Student: What are we starting from, and how does the binder sit?

The target is coiled-coil-helix-coiled-coil-helix domain-containing protein 7: MMANKSSAQKVRNADSNPCIEESDNSQRCLDAYNYDKNMCSAYFMKYKSCRKYWHDVMLQRKRSGVKPEMPNAEERQQILTALGGKPY

The starting design is a 72-residue minibinder: MAEELRRLIEDAVANSKDPREAQRRLLRTPRRIDRAFASGALTMAEYRELKRMALAALLHAFMEEHGEETNQ

Folding the sequences together gives this model.
């Protein structure tokens, strides 16, 4: 973003939420299916798996003294690329 | 109206007895938001914000239910 518009910079971007895409997909499903969680369970499971994966990565980095403990967006992309895609 | 709906969402999160009650209460909030918008009580911006807020709270409540049931 050329301007200093904050929507891409701070609290809602990938750096602050490693699972923002999965959260958005889950919310879009709820909206599309009239808030029926049973129609959206696959999306919820992907969101849960995403949160667990990055939490576990954060804990491993914390144990090893790696900073930042939660990988930033660039580091997360590198990790996913090395895995061949999302493990969730 | 927007403040009232916001407090309704927050109350469901904070004051429900258990995660199932929170879910039931939060499931009602999108319909109330839709009705308030249809009646002209909300701007488009307020409607979008409240819907996003309600859906995020509902998603979180679904995740909390899973966590609590691991202890059964």
């Amino acid at each position: 973003m050329m301007a200093n518009k904050s929507s891409a910079q701070k609290v809602r971007n990938a750096d602050s939420n490693p699972c923002i895409e999965e959260s958005d997909n889950s919310q879009r499903c709820l909206d599309a299916y009239n808030y029926d969680k049973n129609m959206c369970s696959a999306y919820f499971m992907k969101y849960k798996s995403c949160r667990k994966y990055w939490h576990d990565v954060m804990l491993q980095r914390k144990r090893s003294g790696v900073k930042p403990e939660m990988p930033n967006a660039e580091e997360r992309q590198q990790i996913l690329t090395a895995l061949g895609g999302k493990p969730y | 109206m927007a403040e009232e709906l916001r407090r309704l969402i927050e109350d469901a999160v904070a004051n429900s007895k258990d995660p199932r009650e929170a879910q039931r209460r939060l499931l009602r909030t999108p319909r109330r938001i839709d009705r308030a918008f249809a009646s002209g009580a909300l701007t488009m911006a307020e409607y979008r914000e409240l819907k996003r807020m309600a859906l995020a709270a509902l998603l979180h409540a679904f995740m909390e239910e899973h966590g609590e049931e691991t202890n059964q």

Tutor: Every structure and binding effect discussed here is predicted, and none is measured. The binder lays its third helix across the target's helices. Its Leu55, Leu59, Phe62 and Met63 cover a surface that includes target Leu30, Tyr35, Phe44 and Tyr47. Binder Lys51, Arg52 and Glu65 form salt bridges with target Asp31, Asp24 and Lys37, respectively. From binder helix 2, Gln23 hydrogen-bonds to target Lys37, and Pro30 rests against Tyr35 in a target loop.

Student: What does the replacement p.Leu58Ser do in the binder's helix 3?

Tutor: Leu58 has no consistent contact with the target, yet this design is predicted to bind far worse than the start, our baseline. No reliable pose emerges. Leucine may support the binder's own fold in a way that small, polar serine cannot.

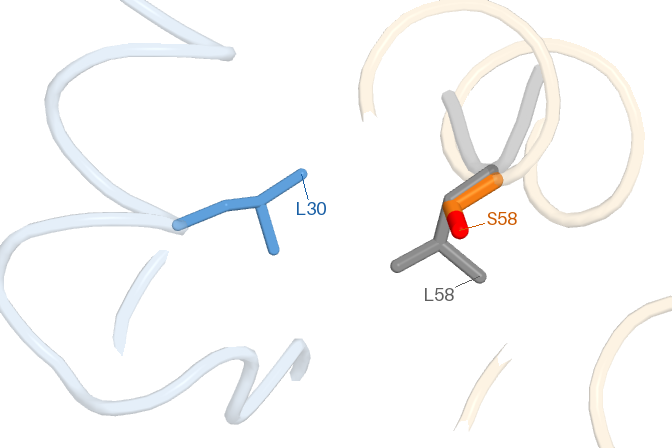
The replacement p.Leu58Ser is overlaid on the earlier pose near target Leu30, with the old side chain gray, the new one orange and target residues blue. Each close-up shows one of several predicted models, with close polar atoms joined by dashes; the text goes by what most predictions agree on, which may be fewer bonds.

Student: And p.His66Val, farther along that helix?

Tutor: His66 only grazes target Lys48. The design comes out about level with the baseline in silico and is not kept. Valine just brushes target Met45, while binder Lys51 loses its hydrogen bond to target Tyr35 and binder Leu55 leaves target Leu30. It seems to trade one marginal contact for another.

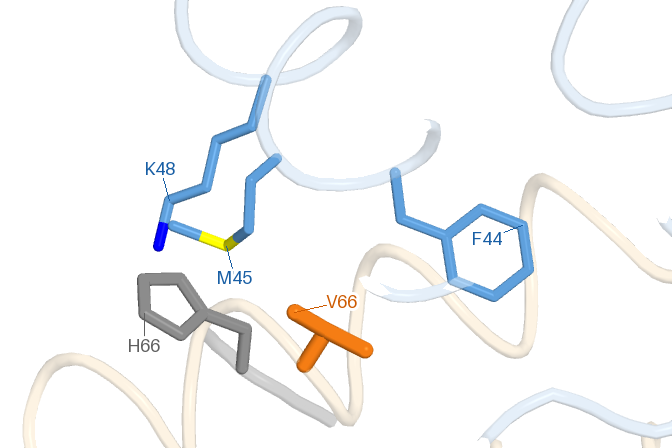
Here p.His66Val appears with target Phe44, Met45 and Lys48.

Student: What about p.Leu27Phe in helix 2?

Tutor: Leu27 lightly touches target Tyr35. This design underperforms in silico, and its placement is uncertain. The larger, rigid ring may fit poorly here, but there are no dependable contacts to confirm that.

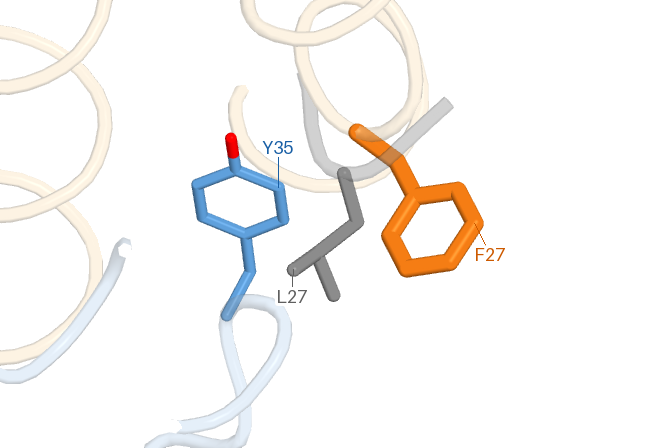
Target Tyr35 is drawn beside p.Leu27Phe.

Student: How does p.Pro30Ala fare, one turn along?

Tutor: Pro30 lies against target Tyr35. The design is predicted to bind far better and becomes the baseline. Alanine keeps that contact, while binder Leu55 gains packing against target Asp31 and binder Leu58 against target Tyr35. Proline lacks the backbone NH needed for helical hydrogen bonding, so removing it probably lets helix 2 and its neighbors settle.

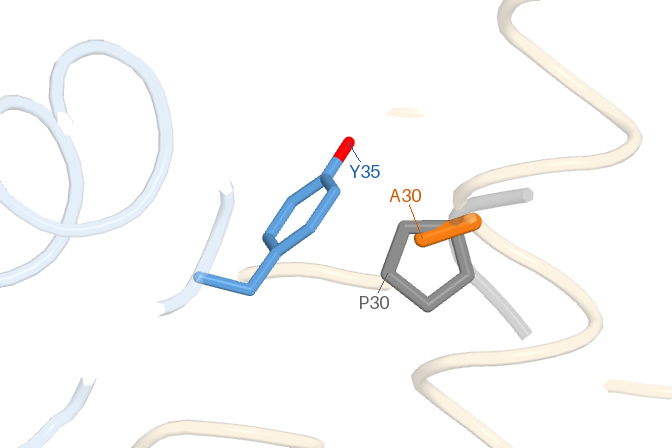
This view shows p.Pro30Ala with target Tyr35.

Student: What happens with p.Leu59Met?

Tutor: Leu59, in helix 3, nestles among target Ser23, Ser26, Phe44 and Tyr47. Predicted binding is worse. Methionine reaches the same residues, so the contacts alone do not explain it. Branched leucine may fill the site more snugly, with less flexibility to lose.

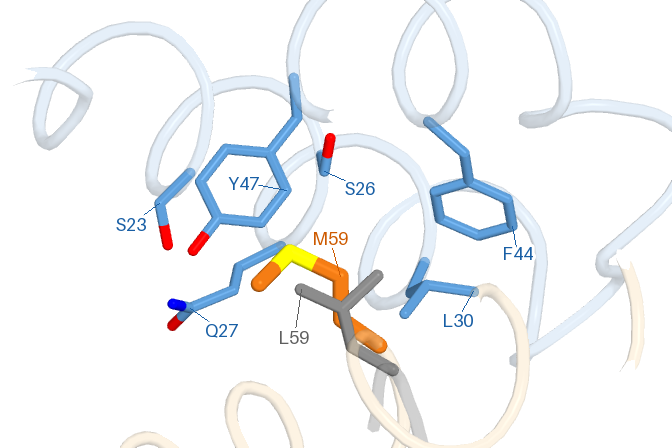
Target Ser23, Ser26, Gln27, Leu30, Phe44 and Tyr47 are shown around p.Leu59Met.

Student: Suppose p.Ala30Phe and p.Leu59Gln come together?

Tutor: Ala30 touches target Tyr35, and Leu59 occupies that site by target Phe44 and Tyr47. The pair underperforms heavily in silico, with no trustworthy pose. Glutamine could put a polar amide against aromatic rings, and phenylalanine could crowd the target loop, but their effects cannot be separated.

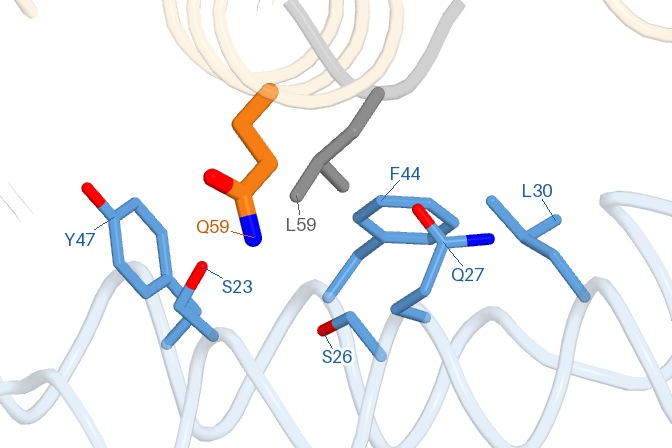
The replacement p.Leu59Gln appears with target Ser23, Ser26, Gln27, Leu30, Phe44 and Tyr47.

Student: What does p.His66Ile give?

Tutor: His66 still makes only glancing contact with target Lys48. This design outperforms the baseline in silico, so Ile66 is carried forward with Ala30. Isoleucine packs against target Phe44, Met45 and Lys48, and binder Thr70 gains a hydrogen bond to that lysine. Being one carbon larger than valine, it plausibly reaches a nonpolar patch that valine only skims, although valine is judged on an earlier baseline.

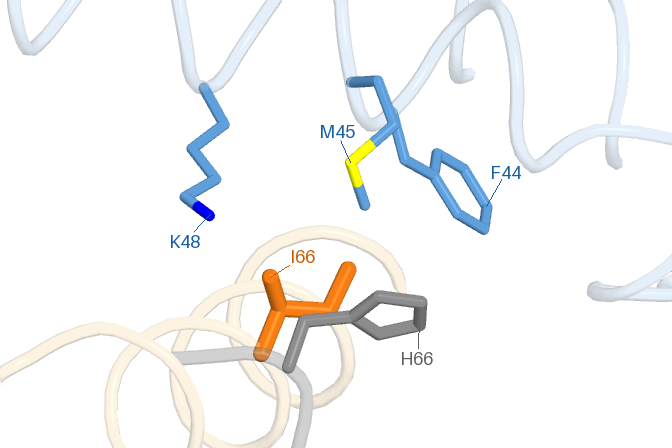
Target Phe44, Met45 and Lys48 accompany p.His66Ile.

Student: How about p.Arg48Lys with p.Glu65Arg, both in helix 3?

Tutor: Binder Arg48 has no lasting target contact, whereas Glu65 pairs with target Lys37. The design is predicted to bind worse. The new lysine also finds no partner, and Arg65 puts a positive charge near target Lys37. Turning attraction into repulsion is the likely cause, though neither replacement is tested alone.

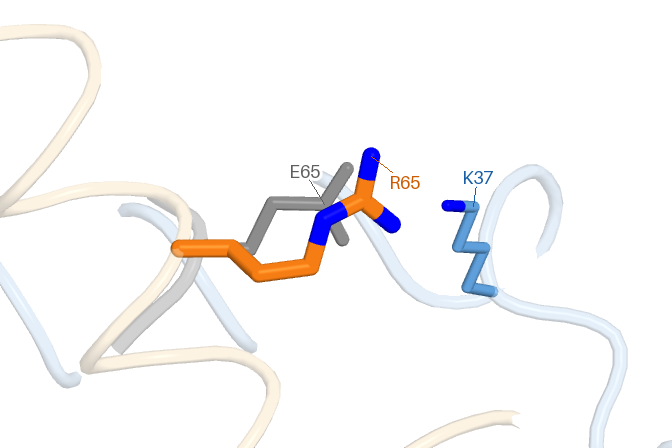
Here p.Glu65Arg is shown with target Lys37.

Student: And p.Leu27Met with p.Ala30Glu?

Tutor: In this baseline, both helix 2 residues lean on target Tyr35. Predicted binding falls sharply, and the binder cannot be placed with confidence. A carboxylate may be unwelcome against the ring, or methionine may pack less well, and either could contribute.

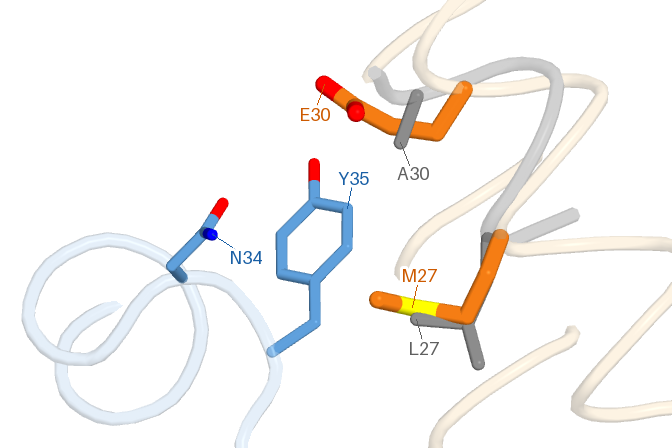
Both p.Ala30Glu and p.Leu27Met appear with target Asn34 and Tyr35.

Student: What comes of p.Arg48Leu plus p.Ala56Gln?

Tutor: In binder helix 3, Arg48 has no regular partner and Ala56 just grazes target Gln27. The combination underperforms in silico. Leu48 stays unengaged, Gln56 still only grazes target Gln27, and binder Gln23 picks up a hydrogen bond to target Lys37. These contacts leave the decline unexplained.

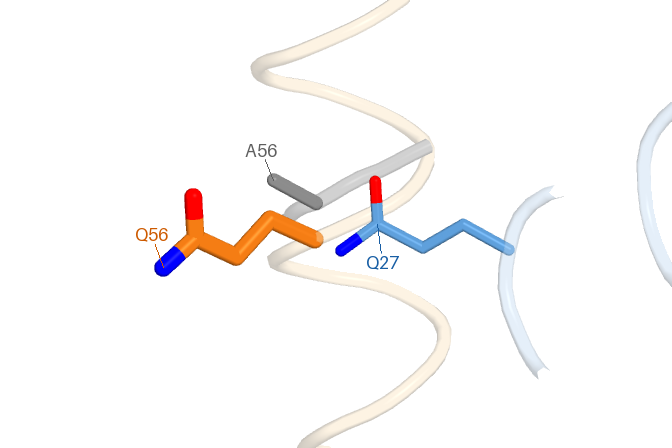
Target Gln27 is drawn with p.Ala56Gln.

Student: What about p.Glu65Trp?

Tutor: Glu65 makes the salt bridge to target Lys37. This design is predicted to bind far worse. Tryptophan hardly meets the lysine and offers it no countercharge. Together with the arginine design, this suggests that the position needs its negative charge.

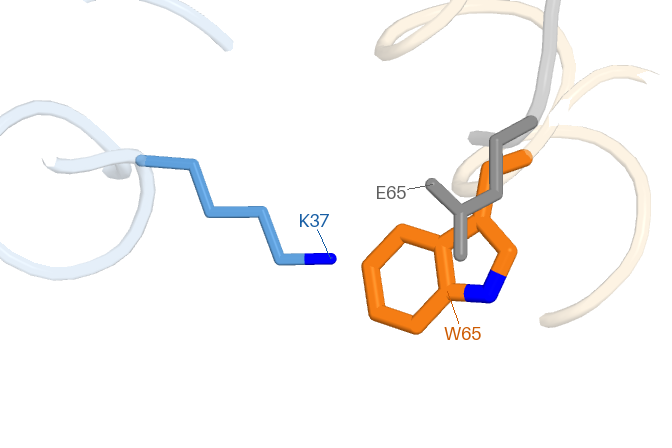
This close-up shows p.Glu65Trp and target Lys37.

Student: How does p.Arg48Pro compare?

Tutor: Binder Arg48 holds no stable contact with the target. Predicted binding is essentially unchanged, and the baseline stays. Proline makes no stable contact either, and binder Lys51 loses its packing against target Tyr35. Proline often disturbs helices, but this site early in helix 3 appears to tolerate it.

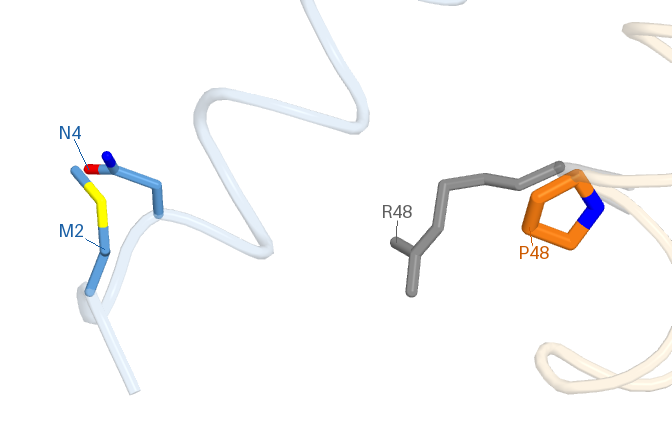
The replacement p.Arg48Pro is shown with target Met2 and Asn4.

Student: And p.Met63Arg?

Tutor: Met63, in helix 3, lies against target Phe44, Tyr47 and Lys48. The design underperforms by a wide margin in silico and yields no dependable pose. Arginine probably suits this site poorly because it brings a positive charge onto an aromatic patch beside a lysine.

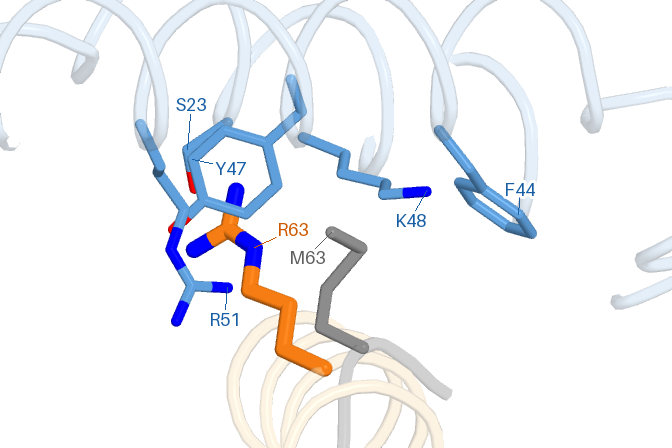
Overlaid on the earlier pose, p.Met63Arg appears with target Ser23, Phe44, Tyr47, Lys48 and Arg51.

Student: What do p.Phe62Ile and p.Thr70Glu do together?

Tutor: Both are in helix 3, where Phe62 contacts target Leu30, Lys37 and Phe44, and Thr70 hydrogen-bonds to target Lys48. The design is predicted to bind better, and both replacements join the baseline. Ile62 keeps the same partners, while Glu70 lies along target Lys48 and forms a salt bridge with it. Binder Gln23 gains a hydrogen bond to target Lys37, binder Leu58 shifts from target Tyr35 to target Leu30, and binder Lys51 stops packing against that tyrosine. The new charge pair or a better fit at position 62 could be responsible, so neither earns sole credit.

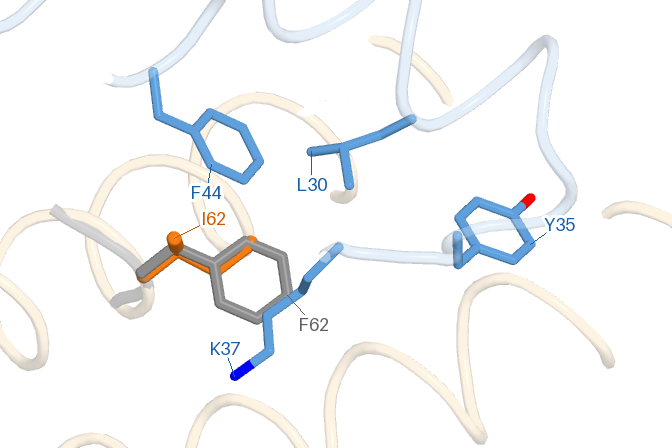
Target Leu30, Tyr35, Lys37 and Phe44 are drawn around p.Phe62Ile.

Student: Back in helix 2, what about p.Ala30Leu?

Tutor: Ala30 sits against target Tyr35. The design roughly matches the baseline in silico, so alanine stays. Leucine contacts the same ring, while binder Arg31 loses its packing there. The added bulk seems to bring no net benefit.

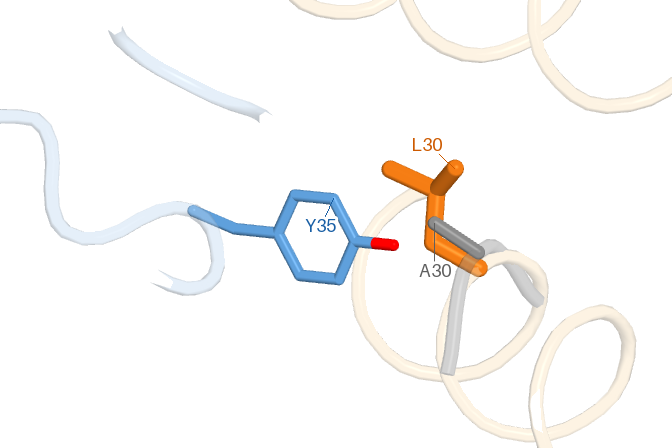
Here p.Ala30Leu appears beside target Tyr35.

Student: What if p.Ile62Trp accompanies p.Glu65Trp?

Tutor: Ile62 meets target Leu30, Lys37 and Phe44, and Glu65 pairs with that lysine. Predicted binding is far worse. Trp62 retains those neighbors, but Trp65 has no steady partner. Binder Leu55, Leu58 and Leu59 lose contact with target Asp31, Leu30 and Gln27, respectively, although binder Lys51 regains packing against target Tyr35. Since p.Glu65Trp alone is very costly on an earlier baseline, the lost salt bridge may be explanation enough, leaving the effect of Trp62 unclear.

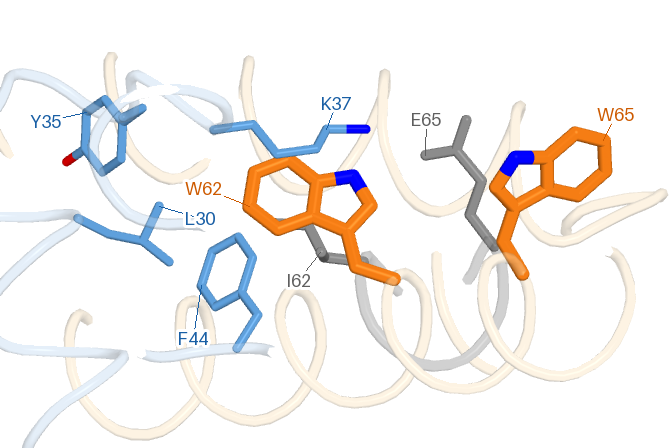
Both p.Ile62Trp and p.Glu65Trp are shown with target Leu30, Tyr35, Lys37 and Phe44.

Student: And p.Ala30Ile?

Tutor: Ala30 again starts out against target Tyr35. There is little difference in silico, and the baseline holds. Isoleucine touches the ring, but binder Arg31 loses its packing and binder Asp34 its hydrogen bond there. With alanine, leucine and isoleucine about equal, the earlier gain probably comes from removing proline.

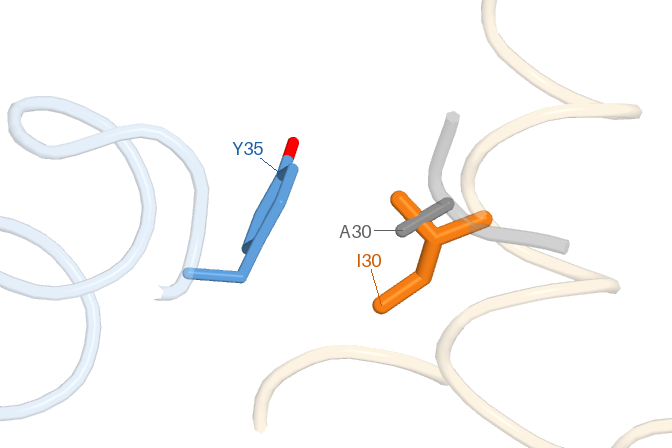
This view shows p.Ala30Ile with target Tyr35.

Student: Which design comes out best overall?

Tutor: The one carrying p.Pro30Ala, p.Phe62Ile, p.His66Ile and p.Thr70Glu. It is predicted to bind far better than the start, and its interface is modelled with confidence.

Its sequence is: MAEELRRLIEDAVANSKDPREAQRRLLRTARRIDRAFASGALTMAEYRELKRMALAALLHAIMEEIGEEENQ

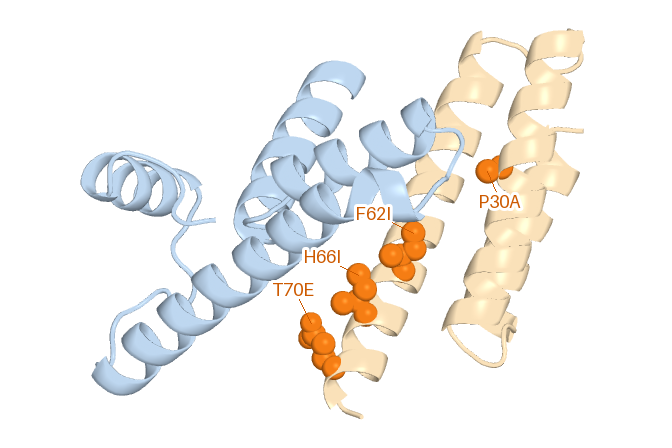
The whole final complex shows the target in pale blue and the binder in pale orange, with side chains that differ from the start as orange spheres.

Student: So what does this target want from a binder?

Tutor: The predictions favor a nonpolar stripe along binder helix 3, made of Leu55, Leu58, Leu59, Ile62, Met63 and Ile66, covering target Leu30, Tyr35, Phe44, Met45 and Tyr47. Shape appears to matter, with leucine preferred to methionine at binder position 59 and isoleucine to histidine at 66. Around target Tyr35, they favor a regular helix 2 with Leu27 and an alanine or a branched aliphatic residue at binder position 30.

At the edges they favor complementary charges: binder Glu65 for target Lys37 and, on less direct evidence, binder Glu70 for target Lys48 and binder Lys51 for target Asp31. In the binder, they argue against proline at 30, phenylalanine at 27, polar or charged residues within the nonpolar stripe, and giving up the negative charge at 65.